The target was the Defective in cullin neddylation protein of the yeast Torulaspora globosa, possibly represented by a single domain. The site was a largely helical surface with adjoining loops, where charged side chains surrounded a hydrophobic patch.

Target sequence: MEVTYPEELLALYDRYANKELDRIDIDGLIRLIRDLEYKLEDLVTISLAKIMHCSKLAEGISKDTFLSTWYMQGCSTIAQMRHVLEDLDIRLQTDLDYLAEIYKYAFDLAVDSNTRNLDLDTAIEYWRLFFQPQYSVHVDEKLMSSWLRFLRESGKQNVTRDTWQMLLEFFKRFPSLEAVKENYNEEDAWPYIIDEFYEYLQVESLI

The starting antibody Fv: VH: QVQLQQPGAELVKPGASVKLSCKASGYTFTDYDMHWVKQRPGHGLEWIGEIDPKDGKTNYNEKIQKKATLTADKSSSTAFMQLSSLTSEDSAVYYCARDIRGRVLGVWGAGTTVTVSS VL: DILLTQSPAILSVSPGERVSFSCRASQSVFILLHWYQQRTNGSPRLLIKYASLRLSGIPSRFSGSGSGTDFTLSINSVESEDIANYYCQQDDSKTLTFGSGTKLEIK

Predicted structure:
Amino acid sequence: MEVTYPEELLALYDRYANKELDRIDIDGLIRLIRDLEYKLEDLVTISLAKIMHCSKLAEGISKDTFLSTWYMQGCSTIAQMRHVLEDLDIRLQTDLDYLAEIYKYAFDLAVDSNTRNLDLDTAIEYWRLFFQPQYSVHVDEKLMSSWLRFLRESGKQNVTRDTWQMLLEFFKRFPSLEAVKENYNEEDAWPYIIDEFYEYLQVESLI
Amino acid sequence: QVQLQQPGAELVKPGASVKLSCKASGYTFTDYDMHWVKQRPGHGLEWIGEIDPKDGKTNYNEKIQKKATLTADKSSSTAFMQLSSLTSEDSAVYYCARDIRGRVLGVWGAGTTVTVSS
Amino acid sequence: DILLTQSPAILSVSPGERVSFSCRASQSVFILLHWYQQRTNGSPRLLIKYASLRLSGIPSRFSGSGSGTDFTLSINSVESEDIANYYCQQDDSKTLTFGSGTKLEIK
Repeated sequence: MEVTYPEELLALYDRYANKELDRIDIDGLIRLIRDLEYKLEDLVTISLAKIMHCSKLAEGISKDTFLSTWYMQGCSTIAQMRHVLEDLDIRLQTDLDYLAEIYKYAFDLAVDSNTRNLDLDTAIEYWRLFFQPQYSVHVDEKLMSSWLRFLRESGKQNVTRDTWQMLLEFFKRFPSLEAVKENYNEEDAWPYIIDEFYEYLQVESLI
Repeated sequence: QVQLQQPGAELVKPGASVKLSCKASGYTFTDYDMHWVKQRPGHGLEWIGEIDPKDGKTNYNEKIQKKATLTADKSSSTAFMQLSSLTSEDSAVYYCARDIRGRVLGVWGAGTTVTVSS
Repeated sequence: DILLTQSPAILSVSPGERVSFSCRASQSVFILLHWYQQRTNGSPRLLIKYASLRLSGIPSRFSGSGSGTDFTLSINSVESEDIANYYCQQDDSKTLTFGSGTKLEIK
């Protein structure tokens, strides 16, 4: 089955493609994000990577995937693509299940394929993006800063997938220090590092 | 294969102007932005600006006094930087560098040493 | 503009030793930090892009790490050909900024 893509869409591919590889690499993706008038650190750029089926930033996007993705969205211009991202950003703000989907995907996108763990500095940057007040799960600043201080003082260098995923559930359940104090139950099945964080909060008299 | 050719040296008098060239080969000149970087001994690398050879659109480092004007000639695959009102502080090596489409400087010329002396 | 502070200014190590170069940004640059090598009388050469992505043809002894404000370039076993200045560079969408550099010397 052959599809004739609009010339405008083919021209956009050509603008972002690595000519030697005939695919869009990480350099092309960043150029696209900037032309869409977003920053790499905007959370919706992770949504963009997901709809284009990006498995790893280093591998980029195939020509066929780029063209088919935007053709199916009815997009041939940057302005049209920007409207798609505006809608995805609204979903990040209003749809908790969608935010959770993007959160899980972000780990897979950023994890080192050799170690299967996420570098702590990278995890911290992503947590700051995901848990901002405008999004579906937001976390009180004192709780977030306490979590980050705990991790840095503990000497951890990496974040496991289990910790990553369970942290979202923890913050959904306990978005503030007060909520942790009142409702945390050590009998629940939390990862050990979350129990250690709870003990840290008690020792530091934050709860 | 990808090369950026720059003249080795330019000697100019204070107050004068100089036009530095950067001839590209081994790739499609209009597909990548061209950047210019100044290096004085002891001062490290200082980004001057960039030009898109396709349409001539420029972006300059606003934090430094503007002394540079960037142009590009598609027909000769050559980028140019004109430096005006030269002083001794403009004595430096000036590099052209092609980005890799993400404002990361993947290919560098050998640099032109500009010496401003009376 | 974002300031990049590289430390120390000079690293002196013996051949075969592991060495690490530090670059600290005045505000978060996420992963938009790149590393260059410049040998005496040479042009800068791109080693690492986006904090950790090594360019084709760069020896595997070079690696990069970090995100946000603190970045590290490492050479796990220094060779004599690694004598050079090393610069970090950031891109905040408007201005490219380079760090002041770290000179690597071999004892």

Antibody residues carry a VH or VL label and are numbered sequentially along each chain; unlabelled residues belong to the target. All structures and outcomes here came from computation, and none was checked by experiment.

Initially, VL Phe30, Ile31 and Leu32 gathered around target Leu40, while VL Tyr50 covered Ile26 and Ile30. Target Asp27 met VH Ile100, VL Lys49 and VL Tyr50, and VH Arg101 hydrogen-bonded to the Arg15 backbone.

## Design 1: VL R54S

The first mutation, VL R54S in CDR-L2, was predicted to enhance binding. Neither arginine nor serine touched the target consistently, so any benefit was presumably indirect. Elsewhere, salt bridges formed from VH Asp31 to Lys19 and from VL Asp92 to Lys39. This design became the current lead.

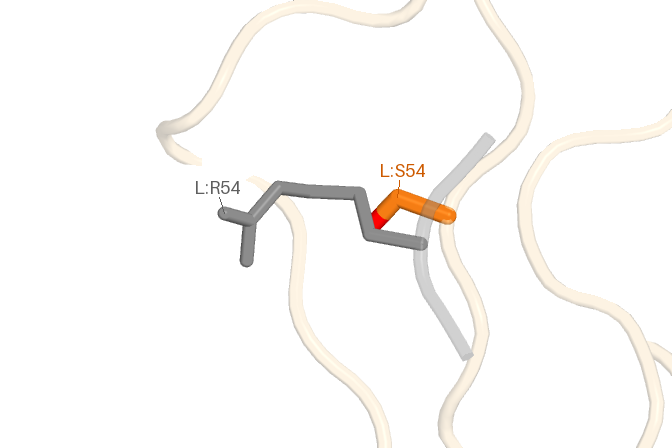
VL R54S, with no target residue near enough to draw; close-ups show old side chains in gray, new ones in orange and target residues in blue. Throughout, dashed lines are the polar contacts of just the one model drawn; a bond that most other predictions lack is treated as absent in the text.

## Design 2: VH I100E

VH I100E, in CDR-H3, seemed to matter little for predicted binding. Isoleucine had rested against target Asp27, whereas glutamate only grazed it, as might be expected of two acids. The isoleucine contact was apparently dispensable, and the lead was unchanged.

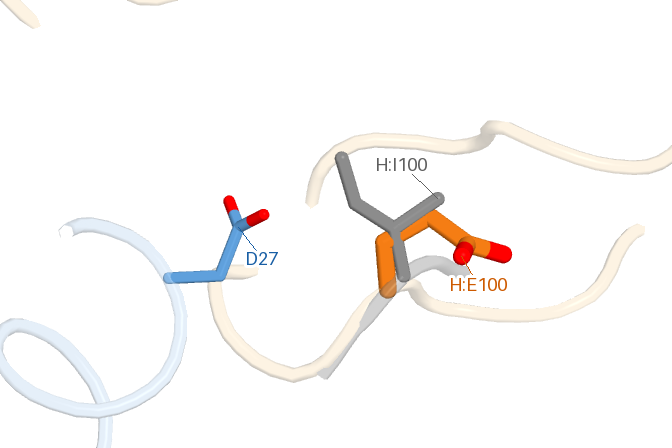
VH I100E beside target Asp27.

## Design 3: VH I100T

The VH I100T mutant was expected to bind more tightly than the current lead. Threonine kept isoleucine's branched shape but added a hydroxyl, which hydrogen-bonded to target Asp27. A donor plausibly suited this carboxylate better than a hydrocarbon or another acid. The mutation was carried forward, although both salt bridges gained in design 1 had lapsed.

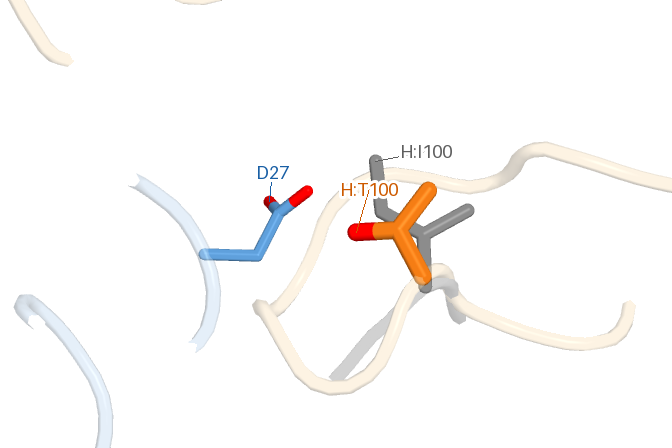
VH I100T beside target Asp27.

## Design 4: VH D31N and VL L32Y

With VH D31N and VL L32Y together, predicted affinity fell sharply. In CDR-H1, aspartate had lain against target Lys19, while asparagine merely brushed Arg31. In CDR-L1, tyrosine kept leucine's contact with Leu40, bonded to its backbone and reached Ile30. However, VL Ser28 lost its hydrogen bond to Glu125, and VL Phe30 left Tyr126. The ring may have displaced its neighbours, but the mutations' effects could not be separated. Both were dropped.

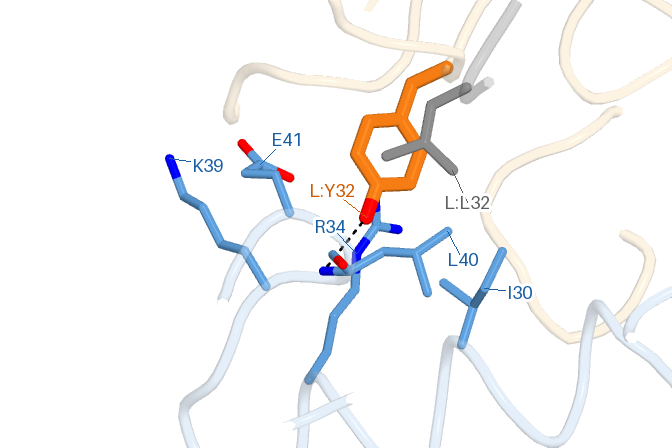
VL L32Y among target Ile30, Arg34, Lys39, Leu40 and Glu41.

## Design 5: VH R101D

The model suggested that VH R101D hindered recognition. This CDR-H3 arginine had hydrogen-bonded to the backbone of target Asp14, Arg15 and Ala17, despite the positive charges of nearby Lys19 and Arg31. Aspartate gave up those bonds for a salt bridge with Arg31, but also lay against Asp27, where repulsion may have offset the gain. Arginine was retained.

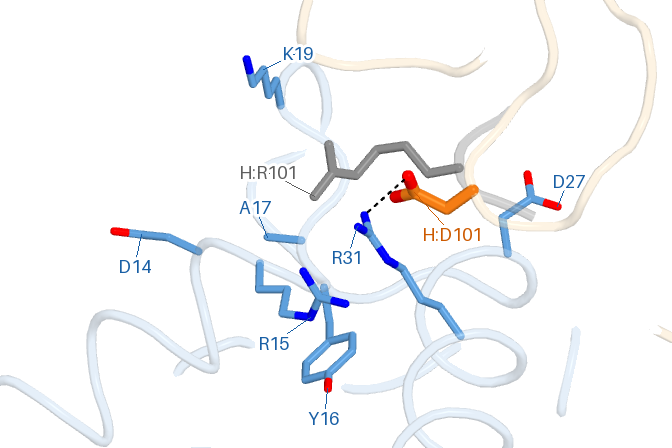
VH R101D near target Arg15, Ala17, Asp27 and Arg31.

## Design 6: VL Y50I

Set against the current lead, VL Y50I was inferior in predicted binding. The CDR-L2 tyrosine had covered target Ile26 and Ile30 while hydrogen-bonding to Asp27. Isoleucine preserved the hydrophobic contacts but lost Asp27, suggesting that this spot needed both a nonpolar surface and a donor. Tyrosine stayed.

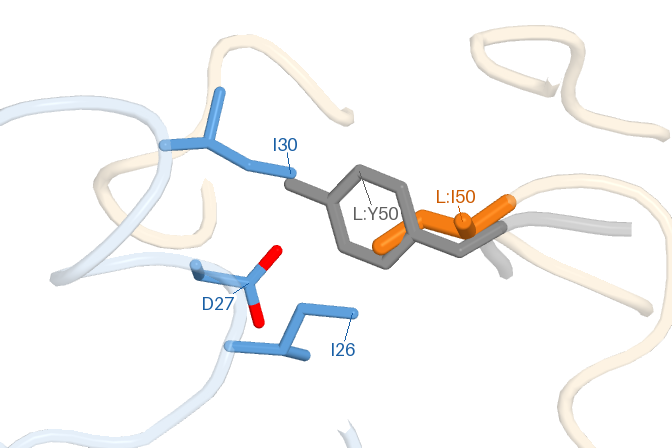
VL Y50I facing target Ile26, Asp27 and Ile30.

## Design 7: VH R103F

VH R103F left modelled binding essentially unaffected. Replacing this CDR-H3 arginine removed a positive charge near target Arg34, and the phenyl ring settled against Arg31 and Arg34. Meanwhile, VH Arg101 lost its bonds to the Asp14 and Arg15 backbone, so gains and losses may have cancelled. The mutation was not kept.

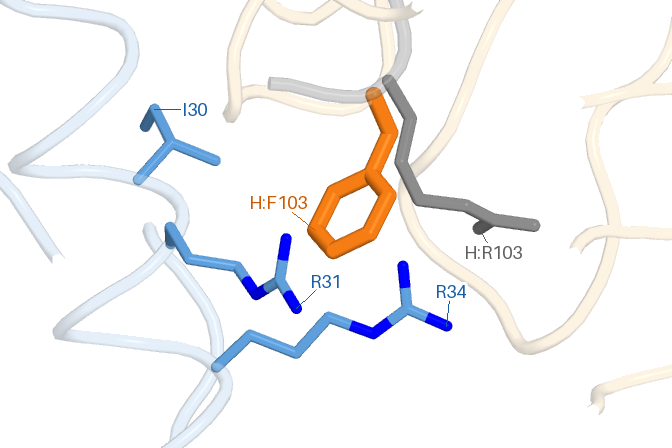
VH R103F near target Ile30, Arg31 and Arg34.

## Design 8: VL L53D

VL L53D, in CDR-L2, appeared to hurt binding in the model. Leucine had nestled against target Ile26 and Ala58, whereas aspartate hardly reached Ile26. A short, charged side chain was probably a poor cover for this nonpolar patch. New VH salt bridges did not rescue the design, and it was set aside.

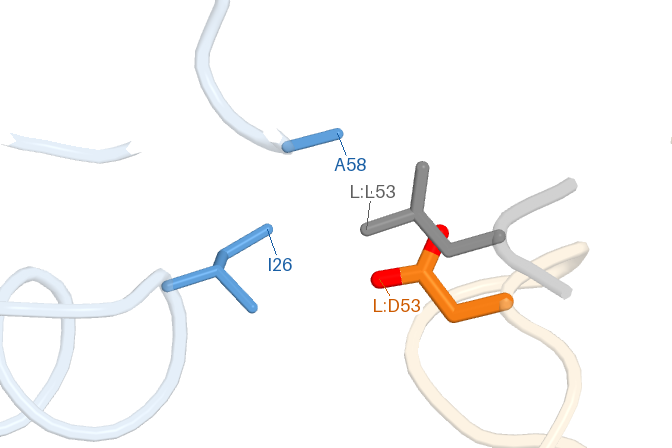
VL L53D beside target Ile26 and Ala58.

## Design 9: VH R101V

The VH R101V mutant was expected to bind less tightly than the current lead. Valine touched target Tyr16, Asp27 and Arg31, but its side chain could not replace arginine's bonds to the target backbone. A purely hydrophobic group seemed ill suited to these polar surroundings, and the lead stood.

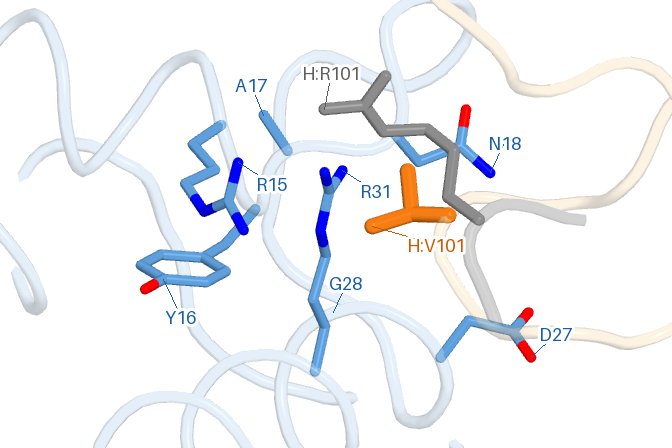
VH R101V near target Arg15, Tyr16, Ala17, Asp27 and Arg31.

## Design 10: VL L32M and VL L55V

With VL L32M and VL L55V together, predicted affinity rose. Methionine kept leucine's contact with target Leu40 and extended to Ile30, perhaps because a flexible chain could fit where the tyrosine of design 4 may have crowded. VL position 55, in CDR-L2, stayed clear of sustained contact before and after. Salt bridges also formed from VH Asp31 to Lys19, and from VH Asp33 and Asp52 to Arg31. Neither mutation was tested alone, so the credit belonged to the pair, and both entered the current lead.

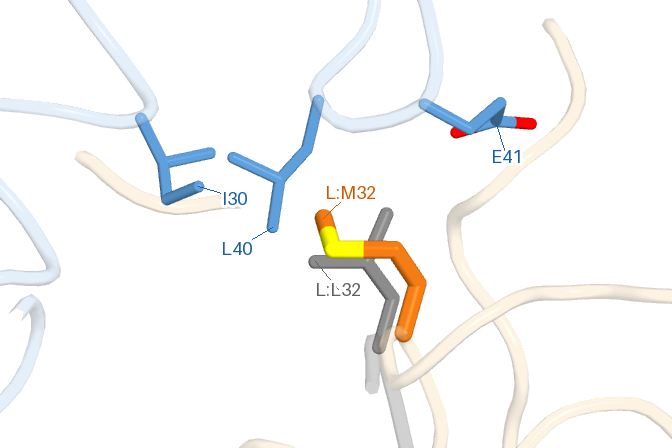
VL L32M among target Ile30, Leu40 and Glu41.

## Design 11: VH D33N

The model suggested that VH D33N made little difference to recognition. The CDR-H1 aspartate had formed salt bridges with target Arg31 and Arg34, while asparagine only skimmed Arg31. Exposed salt bridges often contribute little, and a new bond from the VH Asp31 backbone to Arg31 may have compensated. The lead kept aspartate.

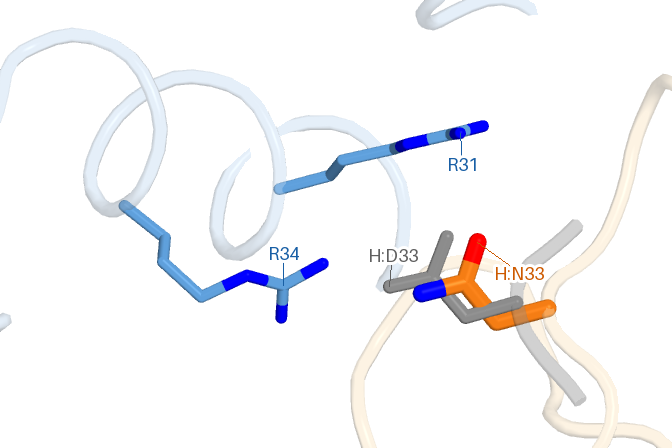
VH D33N near target Arg31 and Arg34.

## Design 12: VH D52E

VH D52E was practically indistinguishable from the current lead in predicted binding. Both acids at this CDR-H2 position formed salt bridges with target Arg15 and Arg31, whose flexible side chains presumably accommodated the extra length. The mutation was not adopted.

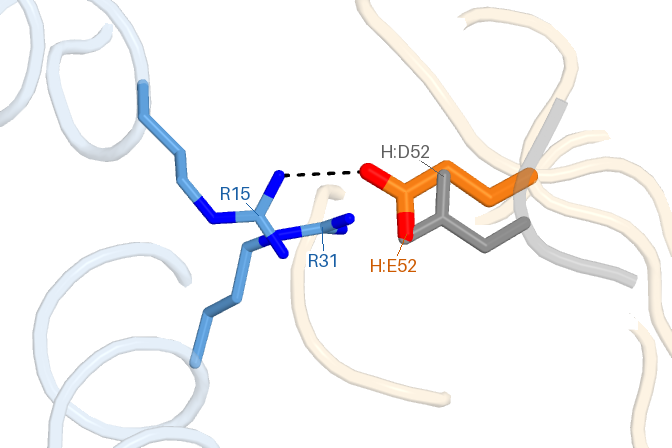
VH D52E with target Arg15 and Arg31.

## Design 13: VH R101F and VL Y50L

Combining VH R101F with VL Y50L greatly diminished predicted binding. The arginine had bonded to the backbone of target Arg15 and Ala17, and the tyrosine to Asp27. Neither new side chain could donate such bonds, but the modelled complex was too uncertain to reveal their contacts or apportion the loss. Both were discarded.

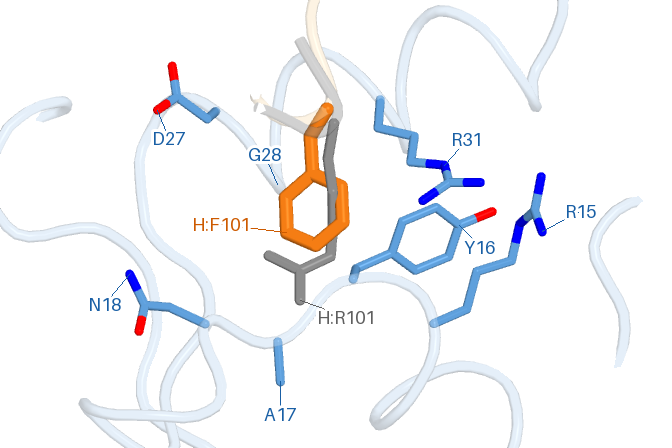
VH R101F with target Arg15, Ala17, Asp27 and Arg31.

## Design 14: VH R101W

VH R101W alone seemed to hurt modelled binding severely. Tryptophan leaned on target Arg15, Asp27 and Arg31 without reproducing arginine's bonds to the backbone. VH Asp33 and Asp52 also lost their salt bridges to Arg31, suggesting that the bulky ring disturbed the surrounding polar network. The lead was unchanged.

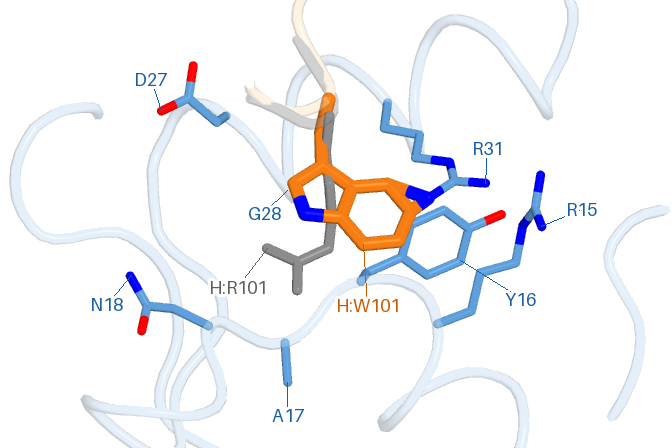
VH R101W near target Arg15, Ala17, Asp27 and Arg31.

## Design 15: VH R101S

The VH R101S mutant was expected to bind about as well as the current lead. Serine also gave up the bonds to target Arg15 and Ala17, but sat against Asp27 and Arg31 and bonded to Arg34 through its own backbone. Arginine's bonds were therefore apparently replaceable, provided the substitute was not acidic, hydrophobic or bulky. With no clear gain, arginine remained.

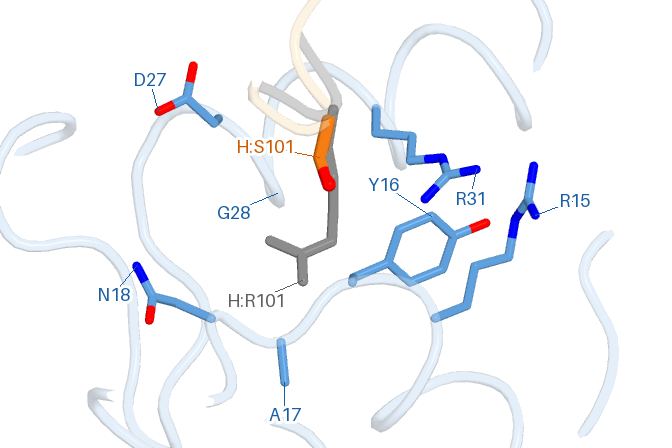
VH R101S near target Arg15, Ala17, Asp27 and Arg31.

## Design 16: VH D52N and VH G102E

With VH D52N and VH G102E together, predicted affinity dropped steeply. Asparagine lost the aspartate's salt bridges to target Arg15 and Arg31. In CDR-H3, glutamate paired with Arg34 and touched Asp27 and Ile30, but glycine's backbone-to-backbone bond with Asp27 disappeared. Lost charge pairing, crowding of the loop or both could have been responsible. Neither mutation was kept.

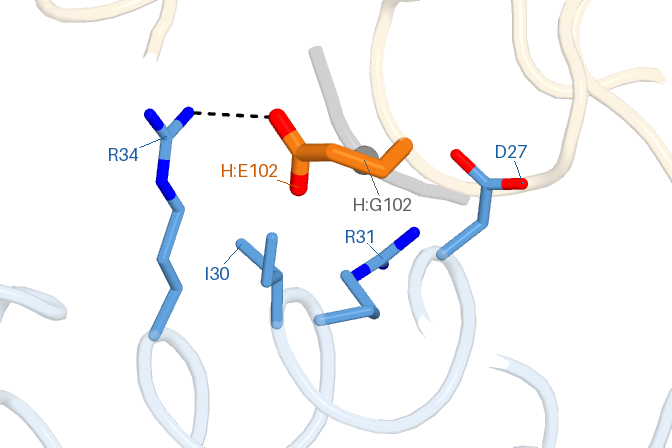
VH G102E among target Asp27, Ile30, Arg31 and Arg34.

## What the predictions favored

The best overall was design 10, carrying VH I100T and VL L32M, R54S and L55V. Its complex was modelled with confidence, and it was predicted to bind far better than the starting antibody.

Final sequence: VH: QVQLQQPGAELVKPGASVKLSCKASGYTFTDYDMHWVKQRPGHGLEWIGEIDPKDGKTNYNEKIQKKATLTADKSSSTAFMQLSSLTSEDSAVYYCARDTRGRVLGVWGAGTTVTVSS VL: DILLTQSPAILSVSPGERVSFSCRASQSVFIMLHWYQQRTNGSPRLLIKYASLSVSGIPSRFSGSGSGTDFTLSINSVESEDIANYYCQQDDSKTLTFGSGTKLEIK

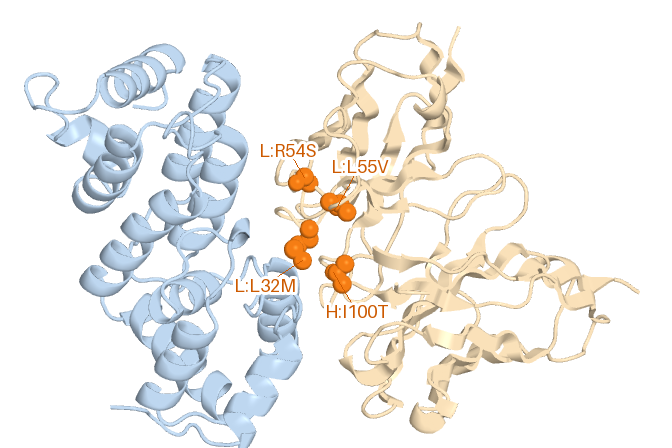
The final complex, with the target in pale blue, the antibody in pale orange and the mutated side chains as orange spheres.

The predictions favored hydrogen-bond donors around target Asp27, supplied by VH Thr100 and VL Tyr50, alongside a salt bridge from VL Lys49. They favored nonpolar cover over Ile26, Ile30, Leu40 and Ala58, from VL Tyr50, Leu53 and the CDR-L1 group of Phe30, Ile31 and Met32, though methionine's own contribution was never isolated.

Acidic VH residues complemented the target's basic edge at Arg15, Lys19, Arg31 and Arg34. Either acid served at VH 52, and the charge at VH 33 appeared optional. VH 101 was best filled by arginine or serine.

The predictions argued against acidic, hydrophobic or bulky aromatic residues at VH 101, aliphatic replacements for VL Tyr50 and an acid at VL 53. On the weaker evidence of paired mutations, they also discouraged tyrosine at VL 32, neutralizing VH Asp31 or Asp52, and replacing VH Gly102 with glutamate.